Researcher: What is the target, and what are we starting from?

Modeller: The target is a cupin domain-containing protein from Alphaproteobacteria, and the sequence shown may be only one domain of it. The binder is a nanobody of 115 residues. Each chain is numbered sequentially from its first residue.

Target sequence: MSAHFRATAAIVFALSASAAVAQDKGYPLKTLLSARQSVVGEPLKYPATGDARVTAAIITLAPGASTIEHEHGVPLFAYMLDGELTVDYGARGKRVYKKGDAFMEAMAVPHAGTNTGNVPVRILAVYMGADGAKNTIPTGQ

Starting nanobody: QVQLVESGGGLVQAGGSLRLSCAASGFTSSPRTMAWYRQAPGKEREWVAAIYIVFDLIKYADSVKGRFTISRDNAKNTVYLQMNSLKPEDTAVYYCYVSYFGDYWGQGTQVTVSA

Predicted structure:
Amino acid sequence: MSAHFRATAAIVFALSASAAVAQDKGYPLKTLLSARQSVVGEPLKYPATGDARVTAAIITLAPGASTIEHEHGVPLFAYMLDGELTVDYGARGKRVYKKGDAFMEAMAVPHAGTNTGNVPVRILAVYMGADGAKNTIPTGQ
Amino acid sequence: QVQLVESGGGLVQAGGSLRLSCAASGFTSSPRTMAWYRQAPGKEREWVAAIYIVFDLIKYADSVKGRFTISRDNAKNTVYLQMNSLKPEDTAVYYCYVSYFGDYWGQGTQVTVSA
């Protein structure tokens, strides 16, 4: 007469995912984009020849306006300053970009942008180009 | 040559209705956008409603939502604006707009809404 019971204590570990993120205290920044590919999966490559020539521009589209269908011969960083842009990448589908969005635009994939909002679209465009390279190449009718 | 001709404007009392039409010709393929803009005296031209044909999408300015309806003919050469519950603030010249290898504008049709 007498049964010995041993109580097994279950230890539950709560995982605290407190990975310390090293902050750059001497160089504070907010990353808008860090990419190796365009929005449609094309590998990014800087021009291999010619002296570097960076072109920064503001693209403006009224509500309902579209660009022609086009390609870019160089990497293009785009940042949405205002408005809503819908870009048609053909078989690659569509994407909607809004104020504050940053992206590397399609290069060899034909695309066209339309202002699908109710205010002017304004885009900061930075062509990471070179002498002899074409920033924009019309492809449509 | 692309041409846009608006019609259906006129004088109407507040609370009334009008239907605008825009006959479009000279397209050899589908346009990307068909839209209506308006310009009141002393004001900048403003967007009212659009059909984004490529995206199968319709949008309206907040000031006209629930009162105006944009549509187009299945033959795709005419766009309409049904304007209901009209207000004096809707008084303007109404312009048809098409995005098709560039921007195209009609000559405009006057809408006047009396109190």

Researcher: Where does the nanobody sit, and what holds it there?

Modeller: It sits on a mostly polar patch. One part is a loop running from Ala62 to Glu69 of the target, with small residues such as Gly64, Ala65 and Ser66. The other is a set of strands carrying Glu84, Thr86, Asp88, Lys94 and Thr114, with Thr116 just beyond. In the starting model, the binder's CDR1 offers Arg32, which pairs with target Asp88, and Thr33, which hydrogen-bonds to the backbone of Gly64. In CDR2, Tyr52 and Phe55 cover the threonines, and Lys59 forms a salt bridge with Glu84. In CDR3, Tyr97 and Ser99 meet the Gly64 to Ser66 stretch, while Phe101 lies against Gly140 and Gln141. All of this, structures and binding outcomes alike, comes from a structure prediction model; none of it has been measured in an assay.

Researcher: Round one is Thr33Tyr, in CDR1. Does that variant still hold onto the target as well as before?

Modeller: No, it is predicted to hold on far less well, so the starting design remains the current lead. Thr33 is a small side chain that touches Gly64 and hydrogen-bonds to its backbone. With tyrosine the model finds no placement it trusts, so there are no new contacts to read. Tyrosine is probably too big for this spot.

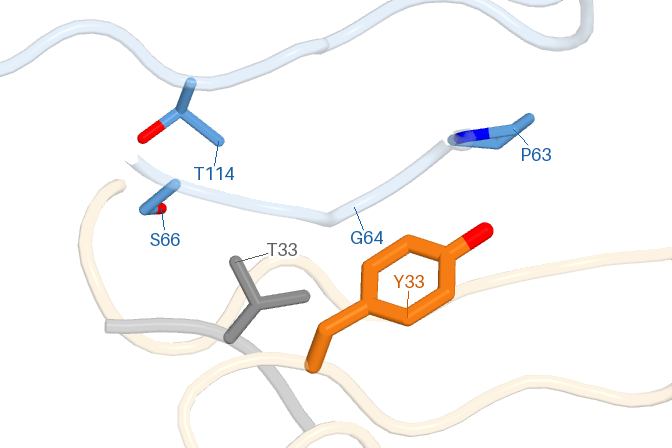
Thr33Tyr, with the old side chain in gray, the new one in orange and target residues Pro63, Gly64, Ser66 and Thr114 in blue. Here and below, any dashes link polar atoms that lie close in one sampled model; some don't hold up in repeat predictions, and the text doesn't count them.

Researcher: Next is Tyr97Ala, in CDR3. Would it hurt how this binder sticks to the target?

Modeller: Yes, it's predicted to hurt badly, and the current lead stays. Tyr97 lies against Gly64 and hydrogen-bonds to the backbone of Ala65. Alanine is too short to do either job, and the predicted complex loses its definition. The likely loss is the large aromatic side chain.

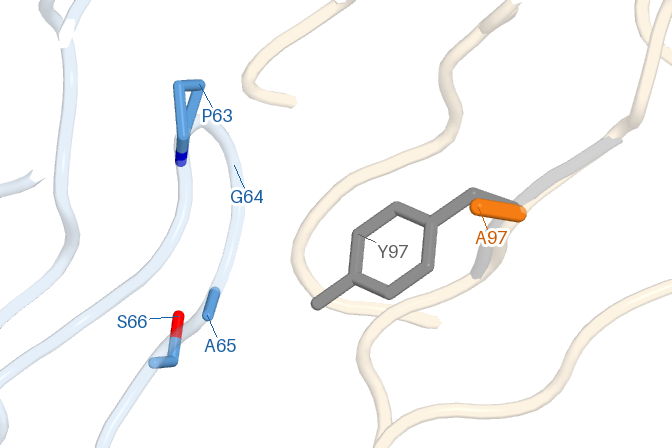
Tyr97Ala laid onto the earlier design's pose, near target residues Pro63, Gly64, Ala65 and Ser66.

Researcher: Now Lys59Arg, in CDR2. Better, worse or tie?

Modeller: Worse, by a wide margin in the prediction; the lead is unchanged. Lys59 makes a salt bridge with target Glu84 and hydrogen-bonds to the backbone of Thr116. Arginine keeps the positive charge, yet the model can't place the variant reliably. Charge alone is apparently not enough here, and the contacts don't say why.

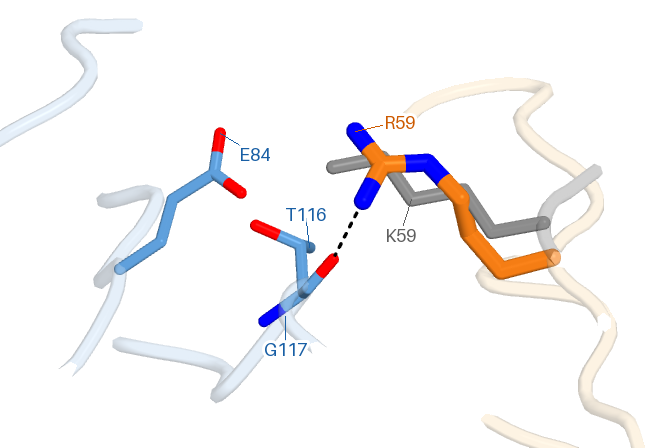
Lys59Arg, near target residues Glu84, Thr116 and Gly117.

Researcher: Back to CDR3 with Tyr97Asp. Does it sacrifice binding strength?

Modeller: Yes, predicted strength drops sharply, so the lead stands. The tyrosine's contact with Gly64 and its hydrogen bond to the Ala65 backbone give way to a variant with no dependable pose. Aspartate is small and charged, and probably can't replace an aromatic ring against this loop.

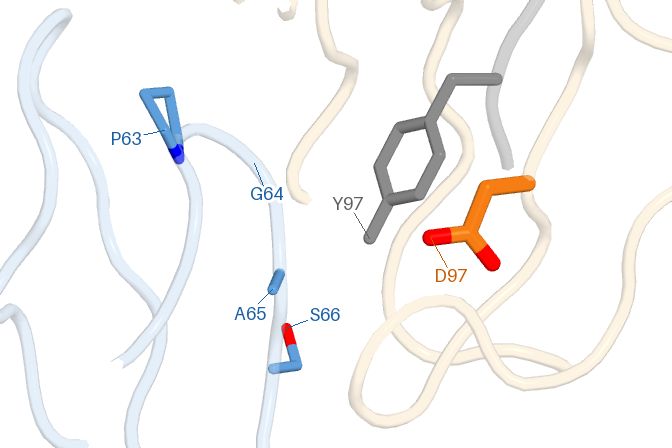
Tyr97Asp, near target residues Pro63, Gly64, Ala65 and Ser66.

Researcher: A double swap now: Arg32Tyr + Tyr52His, in CDR1 and CDR2. Would you expect it to destabilise the complex?

Modeller: Yes, the complex is likely to be strongly destabilised, and the lead is kept. Arg32 contacts Ser66 and pairs with Asp88; Tyr52 lies over Thr114 and Thr116. Tyrosine at 32 gives up the positive charge facing Asp88, which may matter, but the two swaps come together and can't be judged separately. The model offers no reliable pose.

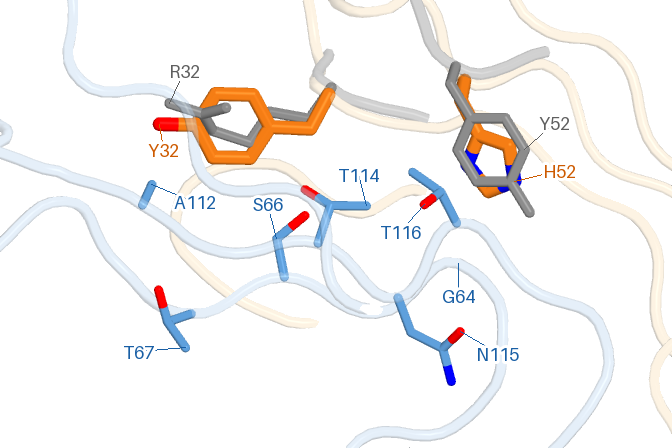
Arg32Tyr + Tyr52His, near target residues Gly64, Ser66, Thr67, Ala112, Thr114, Asn115 and Thr116.

Researcher: Tyr97Gly + Phe101Leu, both in CDR3. Does this variant hold on as well as before?

Modeller: No, the prediction is much weaker binding, and the lead doesn't change. Glycine removes the side chain that met Gly64 and Ala65, while leucine replaces the ring against Gly140 and Gln141. The pose is again unreliable. Since Tyr97Ala alone did as badly, the loss at 97 could be enough by itself, though leucine's share is unknown.

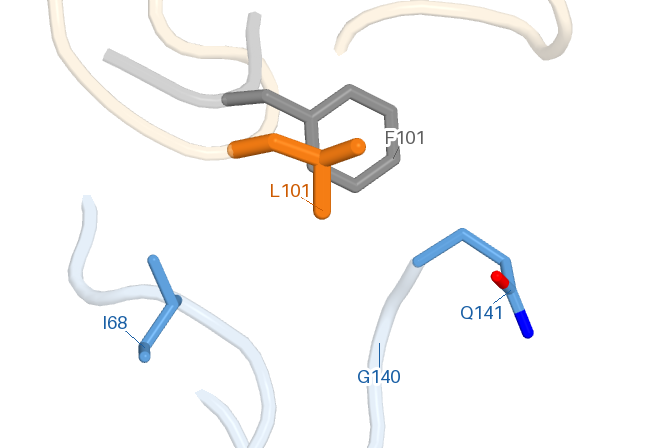
The Phe101Leu part of the double swap, near target residues Ile68, Gly140 and Gln141.

Researcher: What about Tyr52Asp + Phe101Gln? Would that pair hurt binding?

Modeller: Yes, it's predicted to hurt a great deal; the lead remains. Tyr52 covers Thr114 and Thr116, and Phe101 covers Gly140 and Gln141. Both aromatic rings go at once, and the model loses confidence in the placement. That shared loss is a plausible cause, but neither swap is isolated.

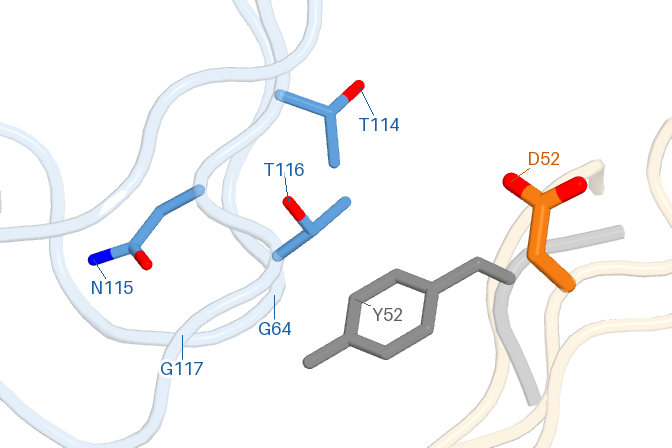
Tyr52Asp laid onto the earlier design's pose, near target residues Gly64, Thr114, Asn115, Thr116 and Gly117.

Researcher: Tag Tyr52Ser + Phe55Tyr, both in CDR2: better, worse or tie?

Modeller: Worse, and heavily so, by the model's reckoning, so the lead stays put. Phe55 reaches Thr86, Asp88, Lys94, Thr114 and Thr116, beside Tyr52 on the same threonines. Tyrosine keeps a ring at 55, but serine removes the one at 52. That may be the costlier change, though the pair can't settle it, and there is no trustworthy pose to inspect.

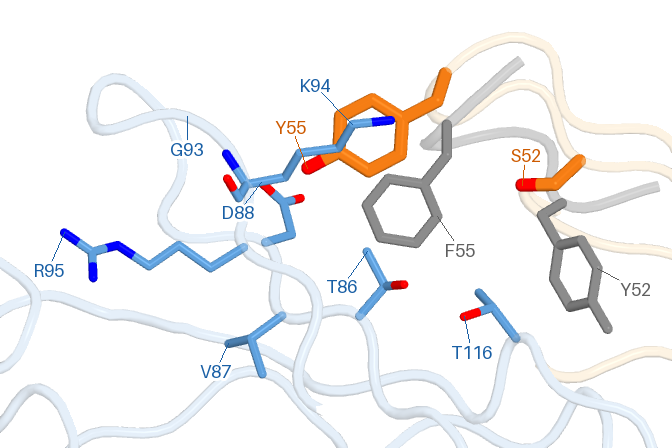
Tyr52Ser + Phe55Tyr laid onto the earlier design's pose, near target residues Thr86, Val87, Asp88, Gly93, Lys94, Arg95 and Thr116.

Researcher: Tyr52Phe + Phe101Lys, then. Is binding strength sacrificed?

Modeller: No, predicted strength improves, and this double variant becomes the current lead. Phe52 keeps the contacts with Thr114 and Thr116, so the tyrosine's hydroxyl seems unnecessary there. Lys101 still touches Gln141 but no longer Gly140, and Phe55 gains contact with Val87. The swaps arrive together, so the gain can't be divided between them.

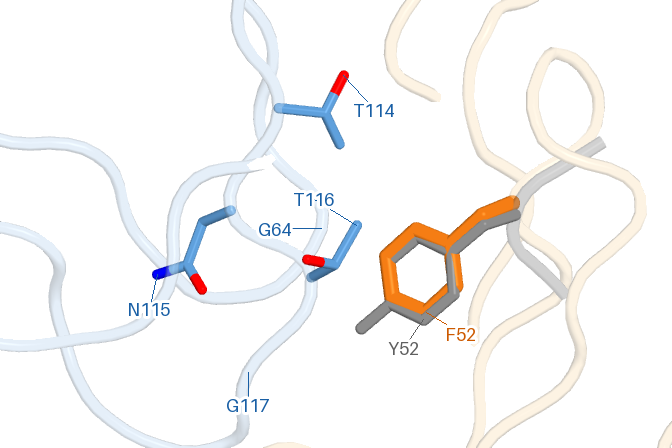
Tyr52Phe, near target residues Gly64, Thr114, Asn115, Thr116 and Gly117.

Researcher: From that lead, Phe52Tyr + Ser99Ala. Would this destabilise the complex?

Modeller: Yes, severe destabilisation is expected, and the lead holds. Position 52 returns to tyrosine while Lys101 stays, and alanine removes the Ser99 hydroxyl that hydrogen-bonds to the backbone of Ser66. Losing that bond is a likely cost, but the model gives no firm pose and the pair doesn't separate the effects.

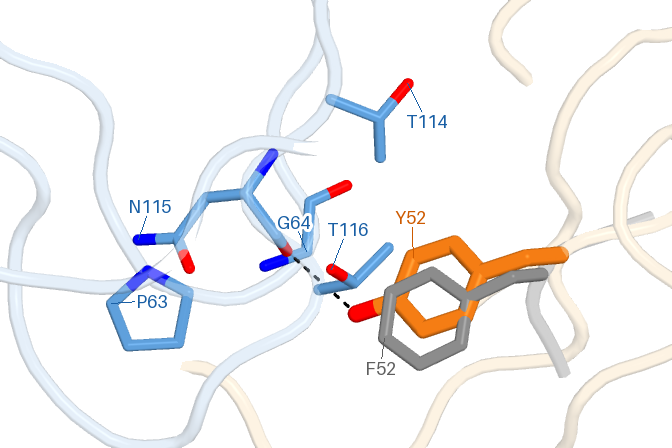
The Phe52Tyr part of the double swap, near target residues Pro63, Gly64, Thr114, Asn115 and Thr116.

Researcher: Ser99Ala alone, then. Does it hold the target as well as the lead does?

Modeller: No, it's predicted to hold less well, though the drop is smaller than for the pair. The lead is retained. Ala99 makes only slight contact with Gly64, Ala65 and Ser66, and the hydrogen bond to the Ser66 backbone is gone, which probably explains the loss. The harsher result for the pair suggests that Tyr52 adds a cost in this lead.

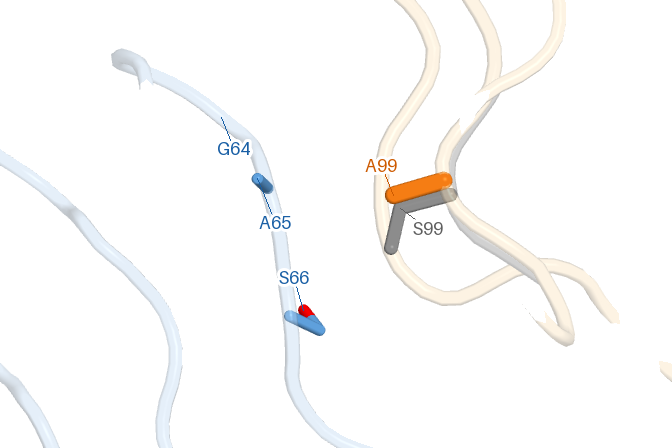
Ser99Ala, near target residues Gly64, Ala65 and Ser66.

Researcher: Would Phe52Asn + Phe55His hurt how the binder sticks?

Modeller: Yes, the predicted harm is large, and the lead carries on. These two phenylalanines cover the threonines, with Phe55 also meeting Val87, Asp88 and Lys94. Both replacements are more polar, which probably suits this contact poorly. No pose is reliable, and the blame can't be split.

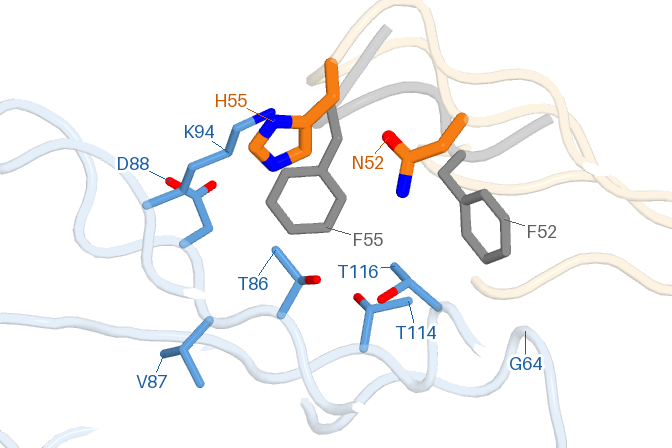
Phe52Asn + Phe55His laid onto the earlier design's pose, near target residues Gly64, Thr86, Val87, Asp88, Lys94, Thr114 and Thr116.

Researcher: Thr33His, in CDR1: better, worse or tie?

Modeller: Worse, again by a large predicted margin; the lead is unchanged. Thr33 touches Gly64 and hydrogen-bonds to its backbone. Histidine, like the tyrosine tried earlier, is bulkier, and both leave the model without a convincing placement. Size is the likeliest common problem.

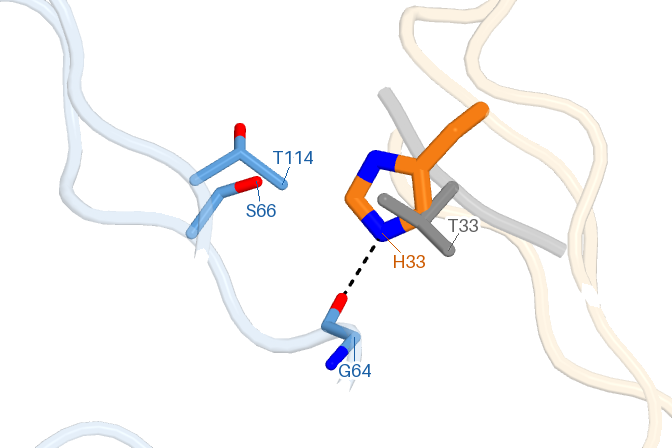
Thr33His, near target residues Gly64, Ser66 and Thr114.

Researcher: Does Phe52Thr + Tyr97Leu sacrifice binding strength?

Modeller: Yes, much of the predicted strength goes, so the lead survives. One swap removes the ring over Thr114 and Thr116, the other the ring at Gly64 along with its hydrogen bond to the Ala65 backbone. Leucine is greasy but not aromatic, so greasiness alone may not satisfy position 97. With two swaps and no clear pose, that stays tentative.

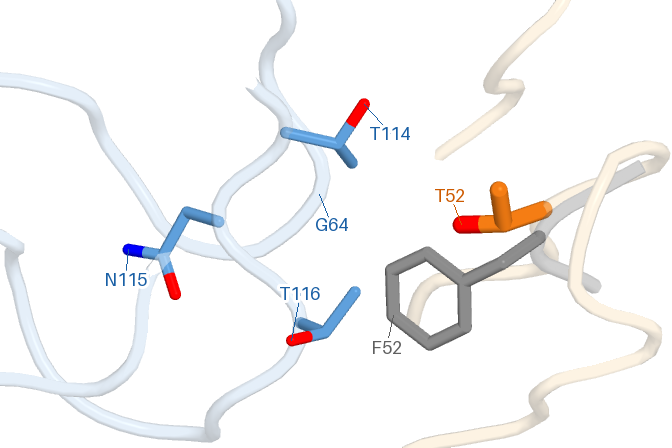
The Phe52Thr part of the double swap, near target residues Gly64, Thr114, Asn115 and Thr116.

Researcher: Phe55Met, a single swap in CDR2. Is the complex likely to be destabilised?

Modeller: Yes, somewhat: it is predicted to be worse, without the collapse seen in other rounds. The lead stays. Met55 keeps Thr86 and Lys94 but loses Val87, Asp88, Thr114 and Thr116. Phe52 picks up Gly64, which doesn't make up for it. Methionine is greasy but lacks the flat ring, which probably covers this patch better.

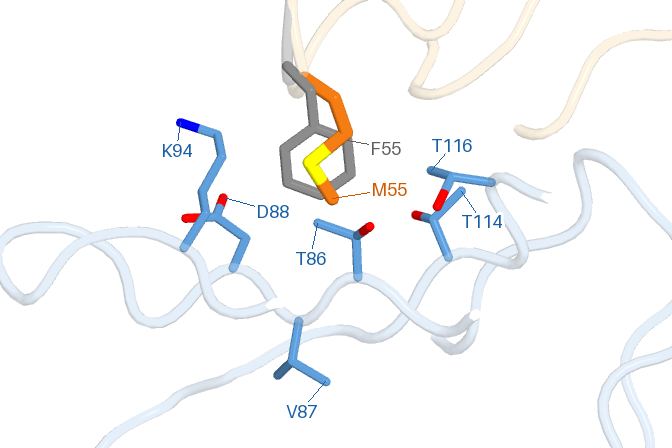
Phe55Met, near target residues Thr86, Val87, Asp88, Lys94, Thr114 and Thr116.

Researcher: Now Tyr97Phe, in CDR3. Does the variant still hold on as well as before?

Modeller: Yes, and better, according to the prediction, so it becomes the current lead. Phe97 gives up the hydrogen bond to the Ala65 backbone but lies against both Gly64 and Ala65, and Ser99 now touches Ala65 too. The ring seems to matter more here than the hydroxyl.

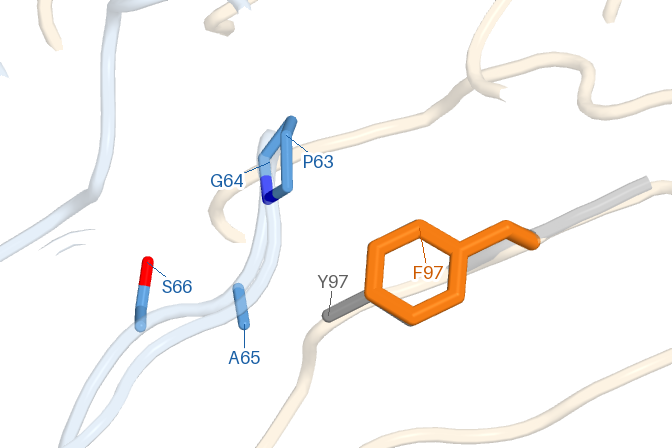
Tyr97Phe, near target residues Pro63, Gly64, Ala65 and Ser66.

Researcher: On that lead, would Phe52Ser + Phe55Trp hurt binding?

Modeller: Yes, a large loss is predicted, and the lead is kept. Serine strips the ring from 52, while tryptophan puts a bigger one at 55, where phenylalanine meets Thr86, Asp88, Lys94, Thr114 and Thr116. The missing ring at 52 is a reasonable suspect, but tryptophan may also be too large. The pose is too uncertain to decide.

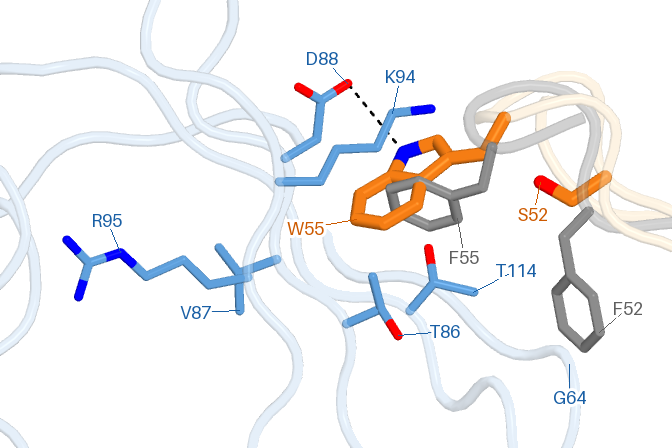
Phe52Ser + Phe55Trp, near target residues Gly64, Thr86, Val87, Asp88, Lys94, Arg95 and Thr114.

Researcher: And Phe97Tyr + Lys101Tyr: better, worse or tie?

Modeller: Worse, and by a lot in the prediction, so the lead isn't replaced. This time there are contacts to read, and they look richer: Tyr97 hydrogen-bonds to the backbone of Gly64 and Ala65, and Tyr101 touches Gly140 and Gln141 and hydrogen-bonds to the Gln141 backbone. But Arg32 loses its salt bridge with Asp88, and Ser99 loses Ala65. Those losses may contribute, yet the contacts don't fully explain so large a drop.

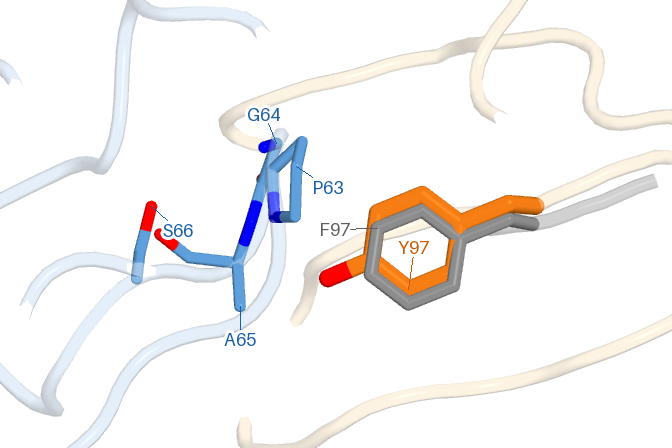
The Phe97Tyr part of the double swap, near target residues Pro63, Gly64, Ala65 and Ser66.

Researcher: Which design comes out on top overall?

Modeller: The one carrying Tyr52Phe + Tyr97Phe + Phe101Lys. It is predicted to bind far better than the starting design, though the model is only moderately confident in its interface.

Best design: QVQLVESGGGLVQAGGSLRLSCAASGFTSSPRTMAWYRQAPGKEREWVAAIFIVFDLIKYADSVKGRFTISRDNAKNTVYLQMNSLKPEDTAVYYCFVSYKGDYWGQGTQVTVSA

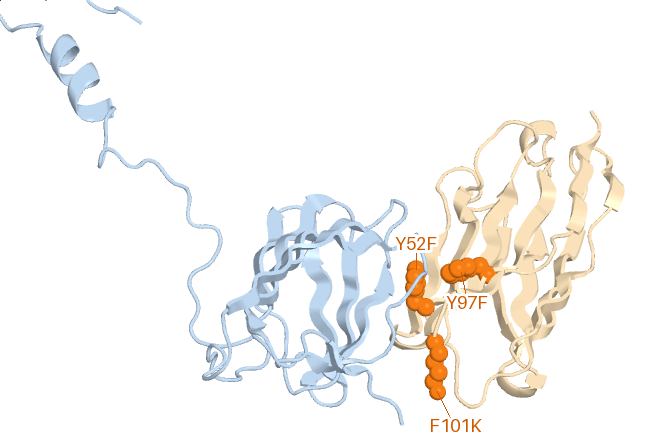
The whole complex, with the target in pale blue, the binder in pale orange and the side chains that differ from the start as orange spheres.

Researcher: So what does this target want from a binder?

Modeller: The predictions favor aromatic rings over the small loop residues and the threonines. At 97, phenylalanine does best and tyrosine is workable, while alanine and aspartate fail on their own. At 55, phenylalanine beats methionine; histidine, tyrosine and tryptophan were tried only alongside changes at 52. At 52, phenylalanine is favored, and the small or polar replacements all sit in failed pairs, so that lesson is less certain.

The polar anchors need more exact matches. Keep threonine at 33, because tyrosine and histidine both fail against Gly64. Keep lysine at 59, facing Glu84, since even arginine fails. Keep serine at 99 for its hydrogen bond to the Ser66 backbone. Arg32 is worth keeping for Asp88, though its only direct test was in a pair.

Position 101 is the least settled: lysine is in the best design, but it was never tested alone. Above all, avoid bulk at 33 and the loss of the ring at 97, and don't assume that extra hydrogen bonds mean stronger predicted binding.